Mutating a minibinder against a TonB C-terminal domain-containing protein

The target is a TonB C-terminal domain-containing protein from Steroidobacteraceae.

Target sequence: MNMLTTGLAILAATTAIPLTTAISASCGMRVVHSDTDFPERSQLRGQKGTVLINVTLDADGRATGADVERSSGHLLLDLAAKRSVLEKWQFDVSHCSHTFPATHQVAVEYRNEEYE

Starting binder: SEQETFREKRERMGVPPLTYEQAEKLLKEVKELMKKAKFTPEEEEEYGGLVKFIEENMEKVKKMKDEDEKQATLFLLHLIADFLIDELKKKIAQ

Predicted complex (target, then binder):
Amino acid sequence: MNMLTTGLAILAATTAIPLTTAISASCGMRVVHSDTDFPERSQLRGQKGTVLINVTLDADGRATGADVERSSGHLLLDLAAKRSVLEKWQFDVSHCSHTFPATHQVAVEYRNEEYE
Amino acid sequence: SEQETFREKRERMGVPPLTYEQAEKLLKEVKELMKKAKFTPEEEEEYGGLVKFIEENMEKVKKMKDEDEKQATLFLLHLIADFLIDELKKKIAQ
């Protein structure tokens, strides 16, 4: 019997943490809201890794495009990161004098650590 | 602006609405590319699962009355299909 207290499911469900890429000195493109889905099948299979995504942003700070620059090594994680960025992420571009659309790179880290 | 739907965002940007027929075309391309690729068992399950997801949701789209829901669903299907096409092309080129 797997114990209900095994941290794998709990940690995996809460450990899909976006990594903020460098912010331009002339523009504060930073992640404001970054809900990220961790696929249940990926959690159960122990999949992990980091997805680098080139995000195209509009003037409202929403993604209009997301291209996987570097794969995590797992199809489902890469897709989940791309989908989360496009559907759920929000960026603060209020201090930008940049012409939109603009490209900004983000990292999505999926961790699947065992719980003791 | 925080309540802007996906369809409203695309309309504001002047991007044409997504269509069911475009999703069908993309799915056909996915299936043709899958015939050319070599899969591990894990890959076969992952690709097959995503194709099944597209197929099931294309059937749901046919029945949708809410244009905002339909456009959001079609966007998801196009996103998945485009992603699979890119991955399959890379895989075949190896």

All structures and binding effects here are computed predictions, not measurements.

Problem: Binder Phe83 lies against target Leu75, Asp78, Leu79 and Lys82. Is the Phe83Asn variant predicted to bind more strongly or more weakly than its parent, the starting design?

Solution: More weakly, so the parent stays. The variant cannot be placed reliably on the target. A small polar amide probably cannot cover the leucines as the ring does.

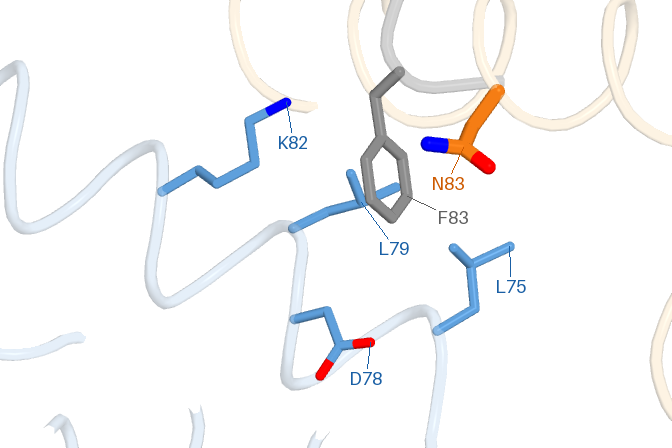
Phe83Asn, with the old side chain gray, the new one orange, and target Leu75, Asp78, Leu79 and Lys82 blue. Here and below, any dashes link polar atoms that lie close in one sampled model; some don't hold up in repeat predictions, and the text doesn't count them.

Problem: Binder Glu46 forms a salt bridge with target Arg45 and touches target Leu75. Would you expect Glu46Asp to destabilise the complex?

Solution: No, it is predicted to be greatly stabilised, and this variant becomes the parent. Asp46 keeps those contacts and adds target Leu76, while binder Glu42 gains a hydrogen bond to target His74. The shorter acid may let its helix sit closer.

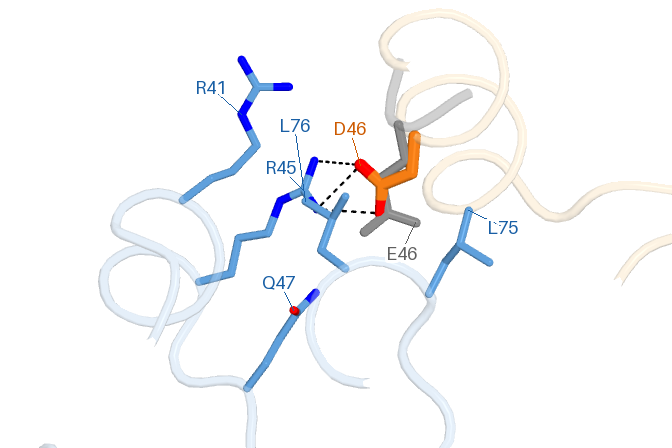
Glu46Asp beside target Arg45, Leu75 and Leu76.

Problem: Binder Tyr47 touches target Leu75, and binder Leu79 rests on target Lys82, Arg83 and Leu86. If we introduce Tyr47Trp and Leu79Glu, should we expect improvement?

Solution: No, expect a steep decline; the parent stays. No dependable binding arrangement emerges. Glutamate may spoil nonpolar packing despite the positive charges nearby, or tryptophan may be too bulky; this step cannot separate them.

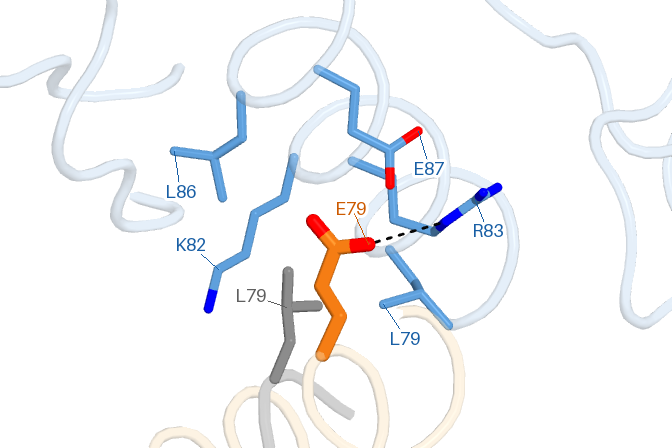
Binder Leu79Glu near target Lys82, Arg83 and Leu86.

Problem: Binder Glu2 and Thr5, in the first helix, make no lasting target contact. What is the expected binding outcome of Glu2Asn with Thr5Ala?

Solution: Likely improved over the parent, and both mutations carry forward. Neither new residue engages the target, but binder Lys9 gains a hydrogen bond to the backbone of target Leu86, and binder Arg12 meets target Arg62. The effect seems indirect, perhaps through how the helix sits, and neither mutation can be credited alone.

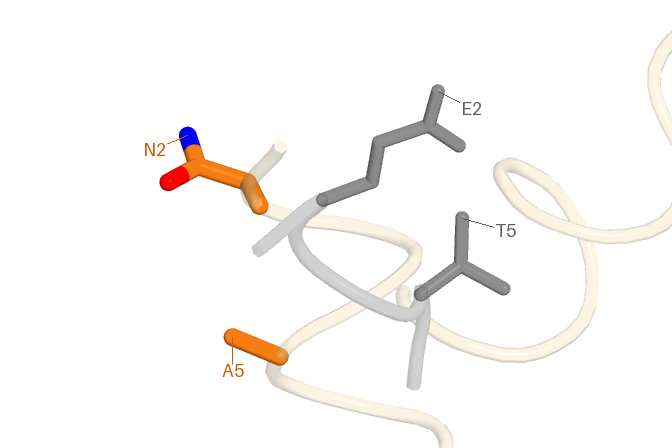
Glu2Asn and Thr5Ala, with the old binder overlaid on the new pose and no target residue close enough to draw.

Problem: Binder Phe83 still covers target Leu75, Asp78, Leu79 and Lys82. Is Phe83Tyr a gain, a loss or neutral for predicted binding?

Solution: A loss, so the parent stays. Tyr83 keeps those neighbours, reaches target Val68 and hydrogen bonds to target Asp78. However, target Leu75 trades binder Asp46 and Glu87 for Leu84, and binder Lys90 loses its bond to the target Val68 backbone. Accommodating the hydroxyl seems to cost more than it returns.

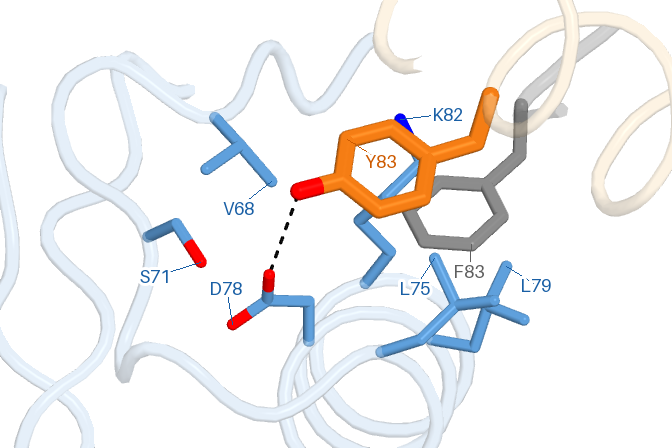
Phe83Tyr among target Val68, Leu75, Asp78, Leu79 and Lys82.

Problem: Binder Glu42 hydrogen bonds to target Gln47 and His74. Which better describes the Glu42Leu variant: a stronger predicted binder than the parent, or a weaker one?

Solution: A weaker one, and it is dropped. Leucine only grazes target Arg45 and Gln47. These polar loop residues probably need a partner that can hydrogen bond.

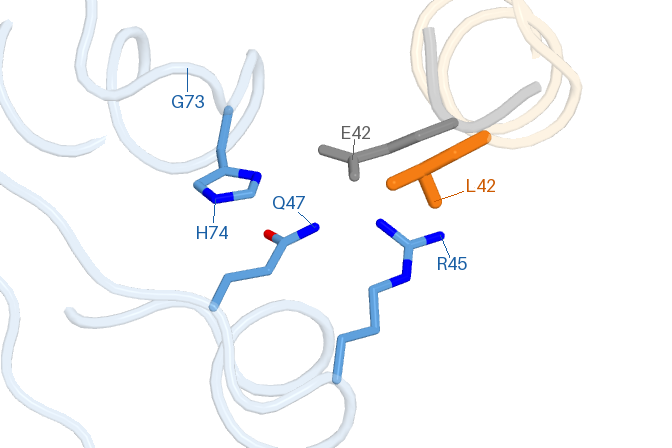
Glu42Leu near target Arg45, Gln47 and His74.

Problem: Binder Met13 touches target Thr64, and binder Leu76 leans on target Arg83. Is the variant with Met13Gln and Leu76Trp a stronger or weaker binder than the parent?

Solution: It is predicted to be far weaker, so the parent stays. Gln13 holds no contact, while Trp76 keeps target Arg83 and adds target Leu79. Binder Arg12 and Asp46 leave target Arg62 and Leu75, respectively. Lost methionine packing, crowding by tryptophan, or both could be responsible.

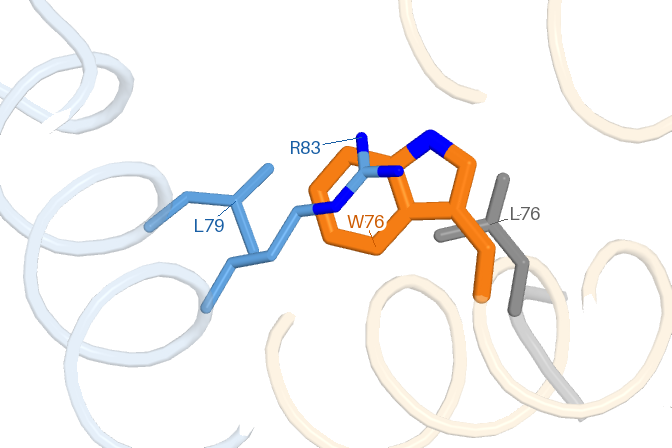
Binder Leu76Trp beside target Leu79 and Arg83.

Problem: Binder Glu45 forms salt bridges with target Arg41 and Arg45, and binder Phe83 covers the patch around target Leu79. Would you expect Glu45Lys with Phe83Asn to destabilise the complex?

Solution: Yes, severe destabilisation is predicted, and the parent stays. The variant has no trustworthy placement. The arginines probably repel lysine, but Phe83Asn is already unfavourable alone in the starting design, so their shares are unclear.

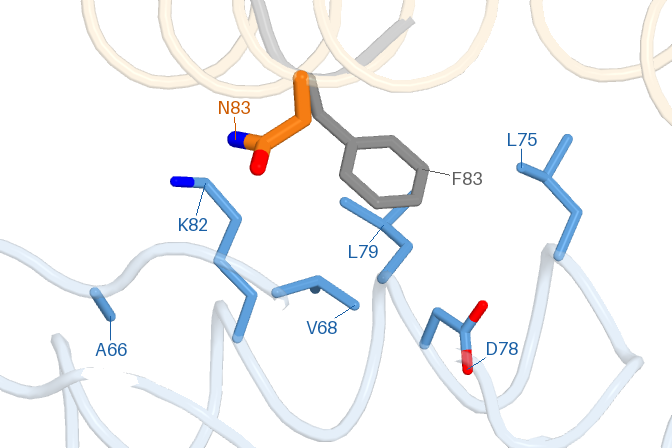
Phe83Asn, with the variant overlaid on the parent's pose, near target Leu75, Asp78, Leu79 and Lys82.

Problem: Binder Tyr47 sits against target Leu75. If we introduce Tyr47Met, should we expect the binder to improve?

Solution: No, expect a decline; the parent stays. Met47 still touches target Leu75, and binder Glu43 joins it, but binder Leu50 loses that contact and binder Arg12 leaves target Arg62. A flexible chain may organise this cluster less well than tyrosine does.

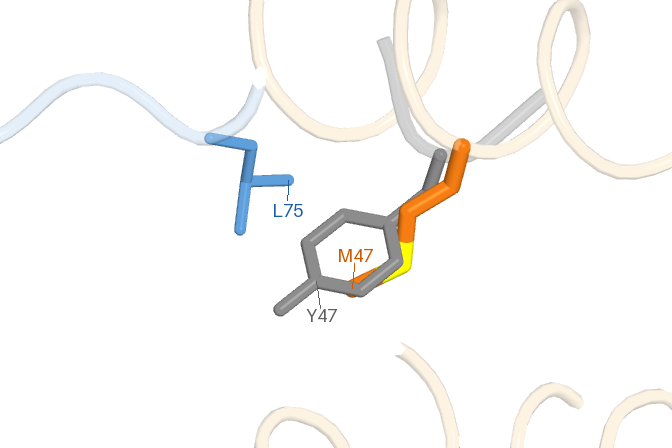
Tyr47Met beside target Leu75.

Problem: Binder Lys90 hydrogen bonds to the backbone of target Val68. What is the expected binding outcome of Lys90Trp?

Solution: Likely much impaired, so the parent stays. Trp90 finds no stable partner, binder Arg12 leaves target Arg62, and binder Asp46 leaves target Leu75. Lysine's long, flexible arm probably reaches backbone that a rigid ring cannot.

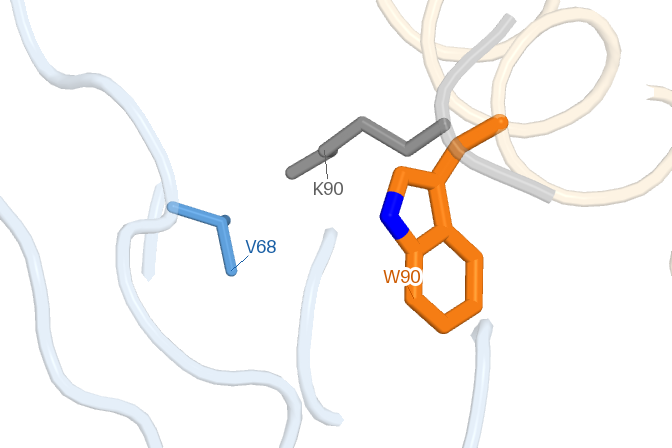
Lys90Trp near target Val68.

Problem: Binder Arg12 lies against target Arg62, and binder Phe83 spans target Leu75, Asp78, Leu79 and Lys82. Is Arg12Lys with Phe83Ile a gain, a loss or neutral for binding?

Solution: A large predicted loss, and the parent stays. Lys12 forms a salt bridge with target Asp60, while Ile83 misses target Leu75. Binder Glu42 swaps target His74 for Arg45, and binder Lys9 loses its backbone bond. Isoleucine may cover the patch poorly, though neither mutation is tested alone.

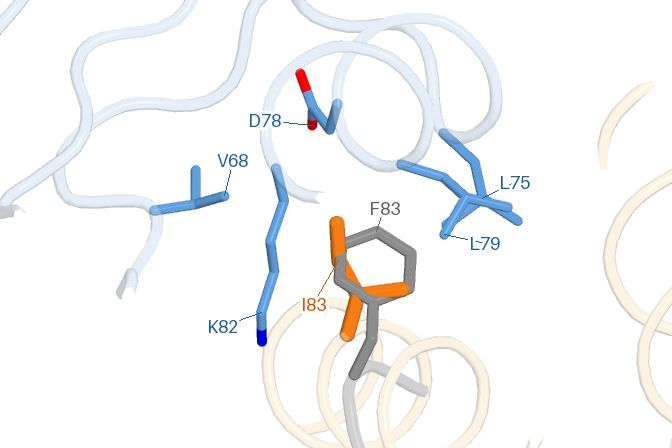
Phe83Ile among target Leu75, Asp78, Leu79 and Lys82.

Problem: Binder Leu84 just brushes target Leu75, and binder Asp86 sits near the similarly charged target Asp67. Do Leu84Asp and Asp86His together make a stronger predicted binder than the parent, or a weaker one?

Solution: A far weaker one, which is dropped. The binder shifts on the target, His86 has no lasting contact, and Asp84 only skims target Leu75. Replacing leucine with a charge may disturb the binder's own packing and outweigh any relief of repulsion, but the effects are not separated.

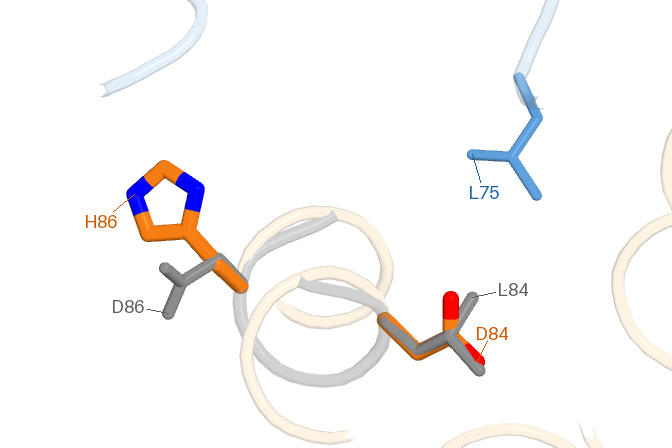
Leu84Asp and Asp86His near target Leu75, with the old binder overlaid on the new pose.

Problem: Binder Lys9 touches target Leu86 and Glu87 and hydrogen bonds to that leucine's backbone. Is the Lys9Leu variant a stronger or weaker binder than the parent?

Solution: It is predicted to be stronger and becomes the parent. Leu9 keeps the packing, and binder Arg12 takes over the backbone bond, although binder Leu79 loses target Lys82. A compact nonpolar side chain probably suits the surface of target Leu86.

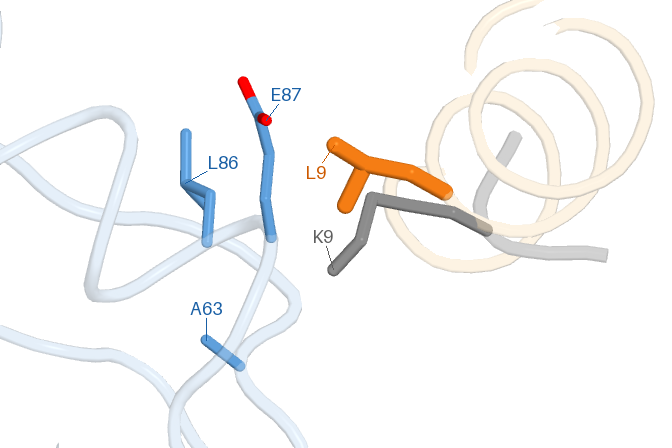
Lys9Leu beside target Ala63, Leu86 and Glu87.

Problem: Binder Leu9 now nestles against target Leu86 and Glu87. Would you expect Leu9Tyr to destabilise the complex?

Solution: Yes, it is predicted to be far less stable, so the parent stays. Tyr9 does not hold onto the target, binder Phe6 loses target Glu87, and binder Arg12 loses its backbone bonds to target Ala63 and Leu86. The ring may be too large for the first helix to settle.

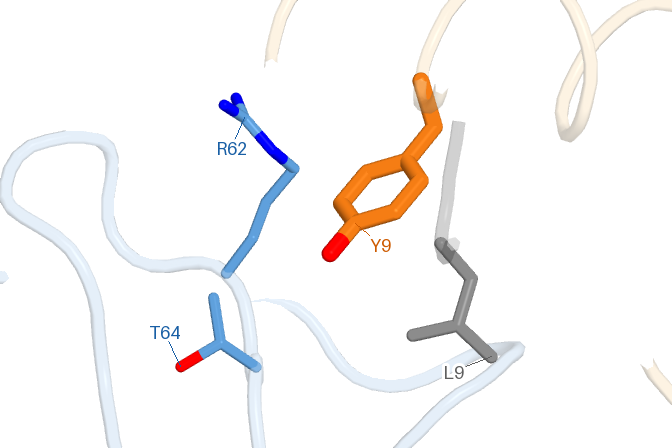
Leu9Tyr near target Arg62 and Thr64, with the old binder overlaid on the new pose.

Problem: Binder Met13 rests on target Thr64 and Leu86. If we introduce Met13Phe, should we expect improvement?

Solution: No, expect a large decline; the parent stays. Phe13 touches the same residues, and binder Leu79 even regains target Lys82, so the contacts do not explain this result.

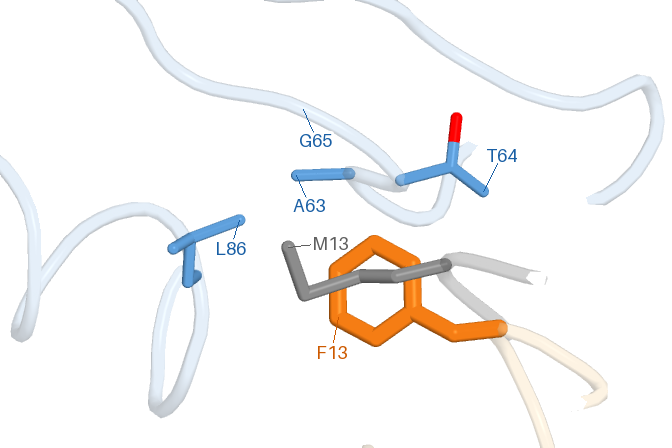
Met13Phe near target Ala63, Thr64, Gly65 and Leu86.

Problem: Binder Leu9 touches target Leu86 and Glu87, while binder Arg12 lies along target Arg62 and bonds to the backbones of target Ala63 and Leu86. What is the expected binding outcome of Leu9Phe with Arg12Val?

Solution: Likely much impaired, and the parent stays. Neither new residue keeps contact, and binder Phe6 loses target Glu87. Valine's side chain cannot hydrogen bond, and phenylalanine may fit as poorly as tyrosine, so either could contribute.

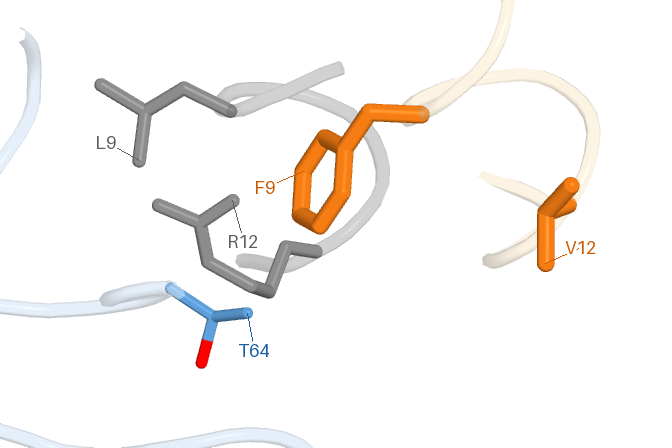
Leu9Phe and Arg12Val near target Thr64, with the old binder overlaid on the new pose.

The best design carries Glu2Asn, Thr5Ala, Lys9Leu and Glu46Asp, and is predicted to bind far better than the start.

Its sequence: SNQEAFRELRERMGVPPLTYEQAEKLLKEVKELMKKAKFTPEEEEDYGGLVKFIEENMEKVKKMKDEDEKQATLFLLHLIADFLIDELKKKIAQ

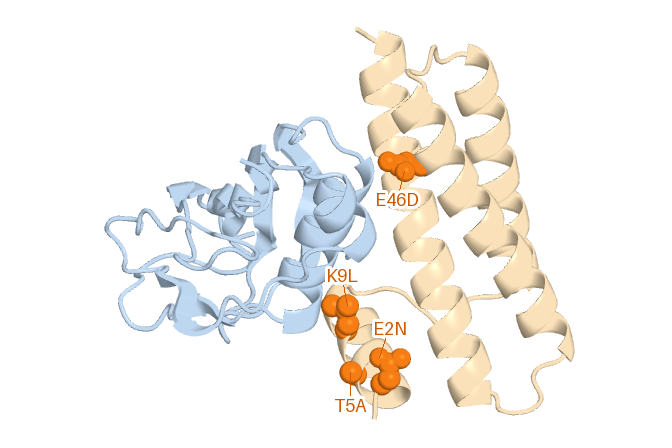
The final complex, with the target pale blue, the binder pale orange and side chains that differ from the start as orange spheres.

The predictions favour nonpolar cover for target Leu75, Leu76, Leu79 and Leu86. On the binder, Phe83 is central, with Tyr47, Leu50, Leu76, Leu79 and Ile80 alongside, and Leu9 and Met13 meeting target Leu86. Around this patch they favour binder acids: Glu45 and the short Asp46 facing the target's arginines, and Glu42 bonding to target Gln47 and His74. Long hydrogen bond donors, binder Arg12 and Lys90, reach the target's backbone. Binder Asn2 and Ala5 are favoured as a pair without direct contact.

In the binder, the predictions argue against asparagine or tyrosine at 83, methionine at 47, leucine at 42, and aromatic rings at 9, 13 or 90. A positive charge at 45, acids at 79 or 84, tryptophan at 47 or 76, and replacing Arg12 also look unfavourable, though that evidence comes only from paired mutations.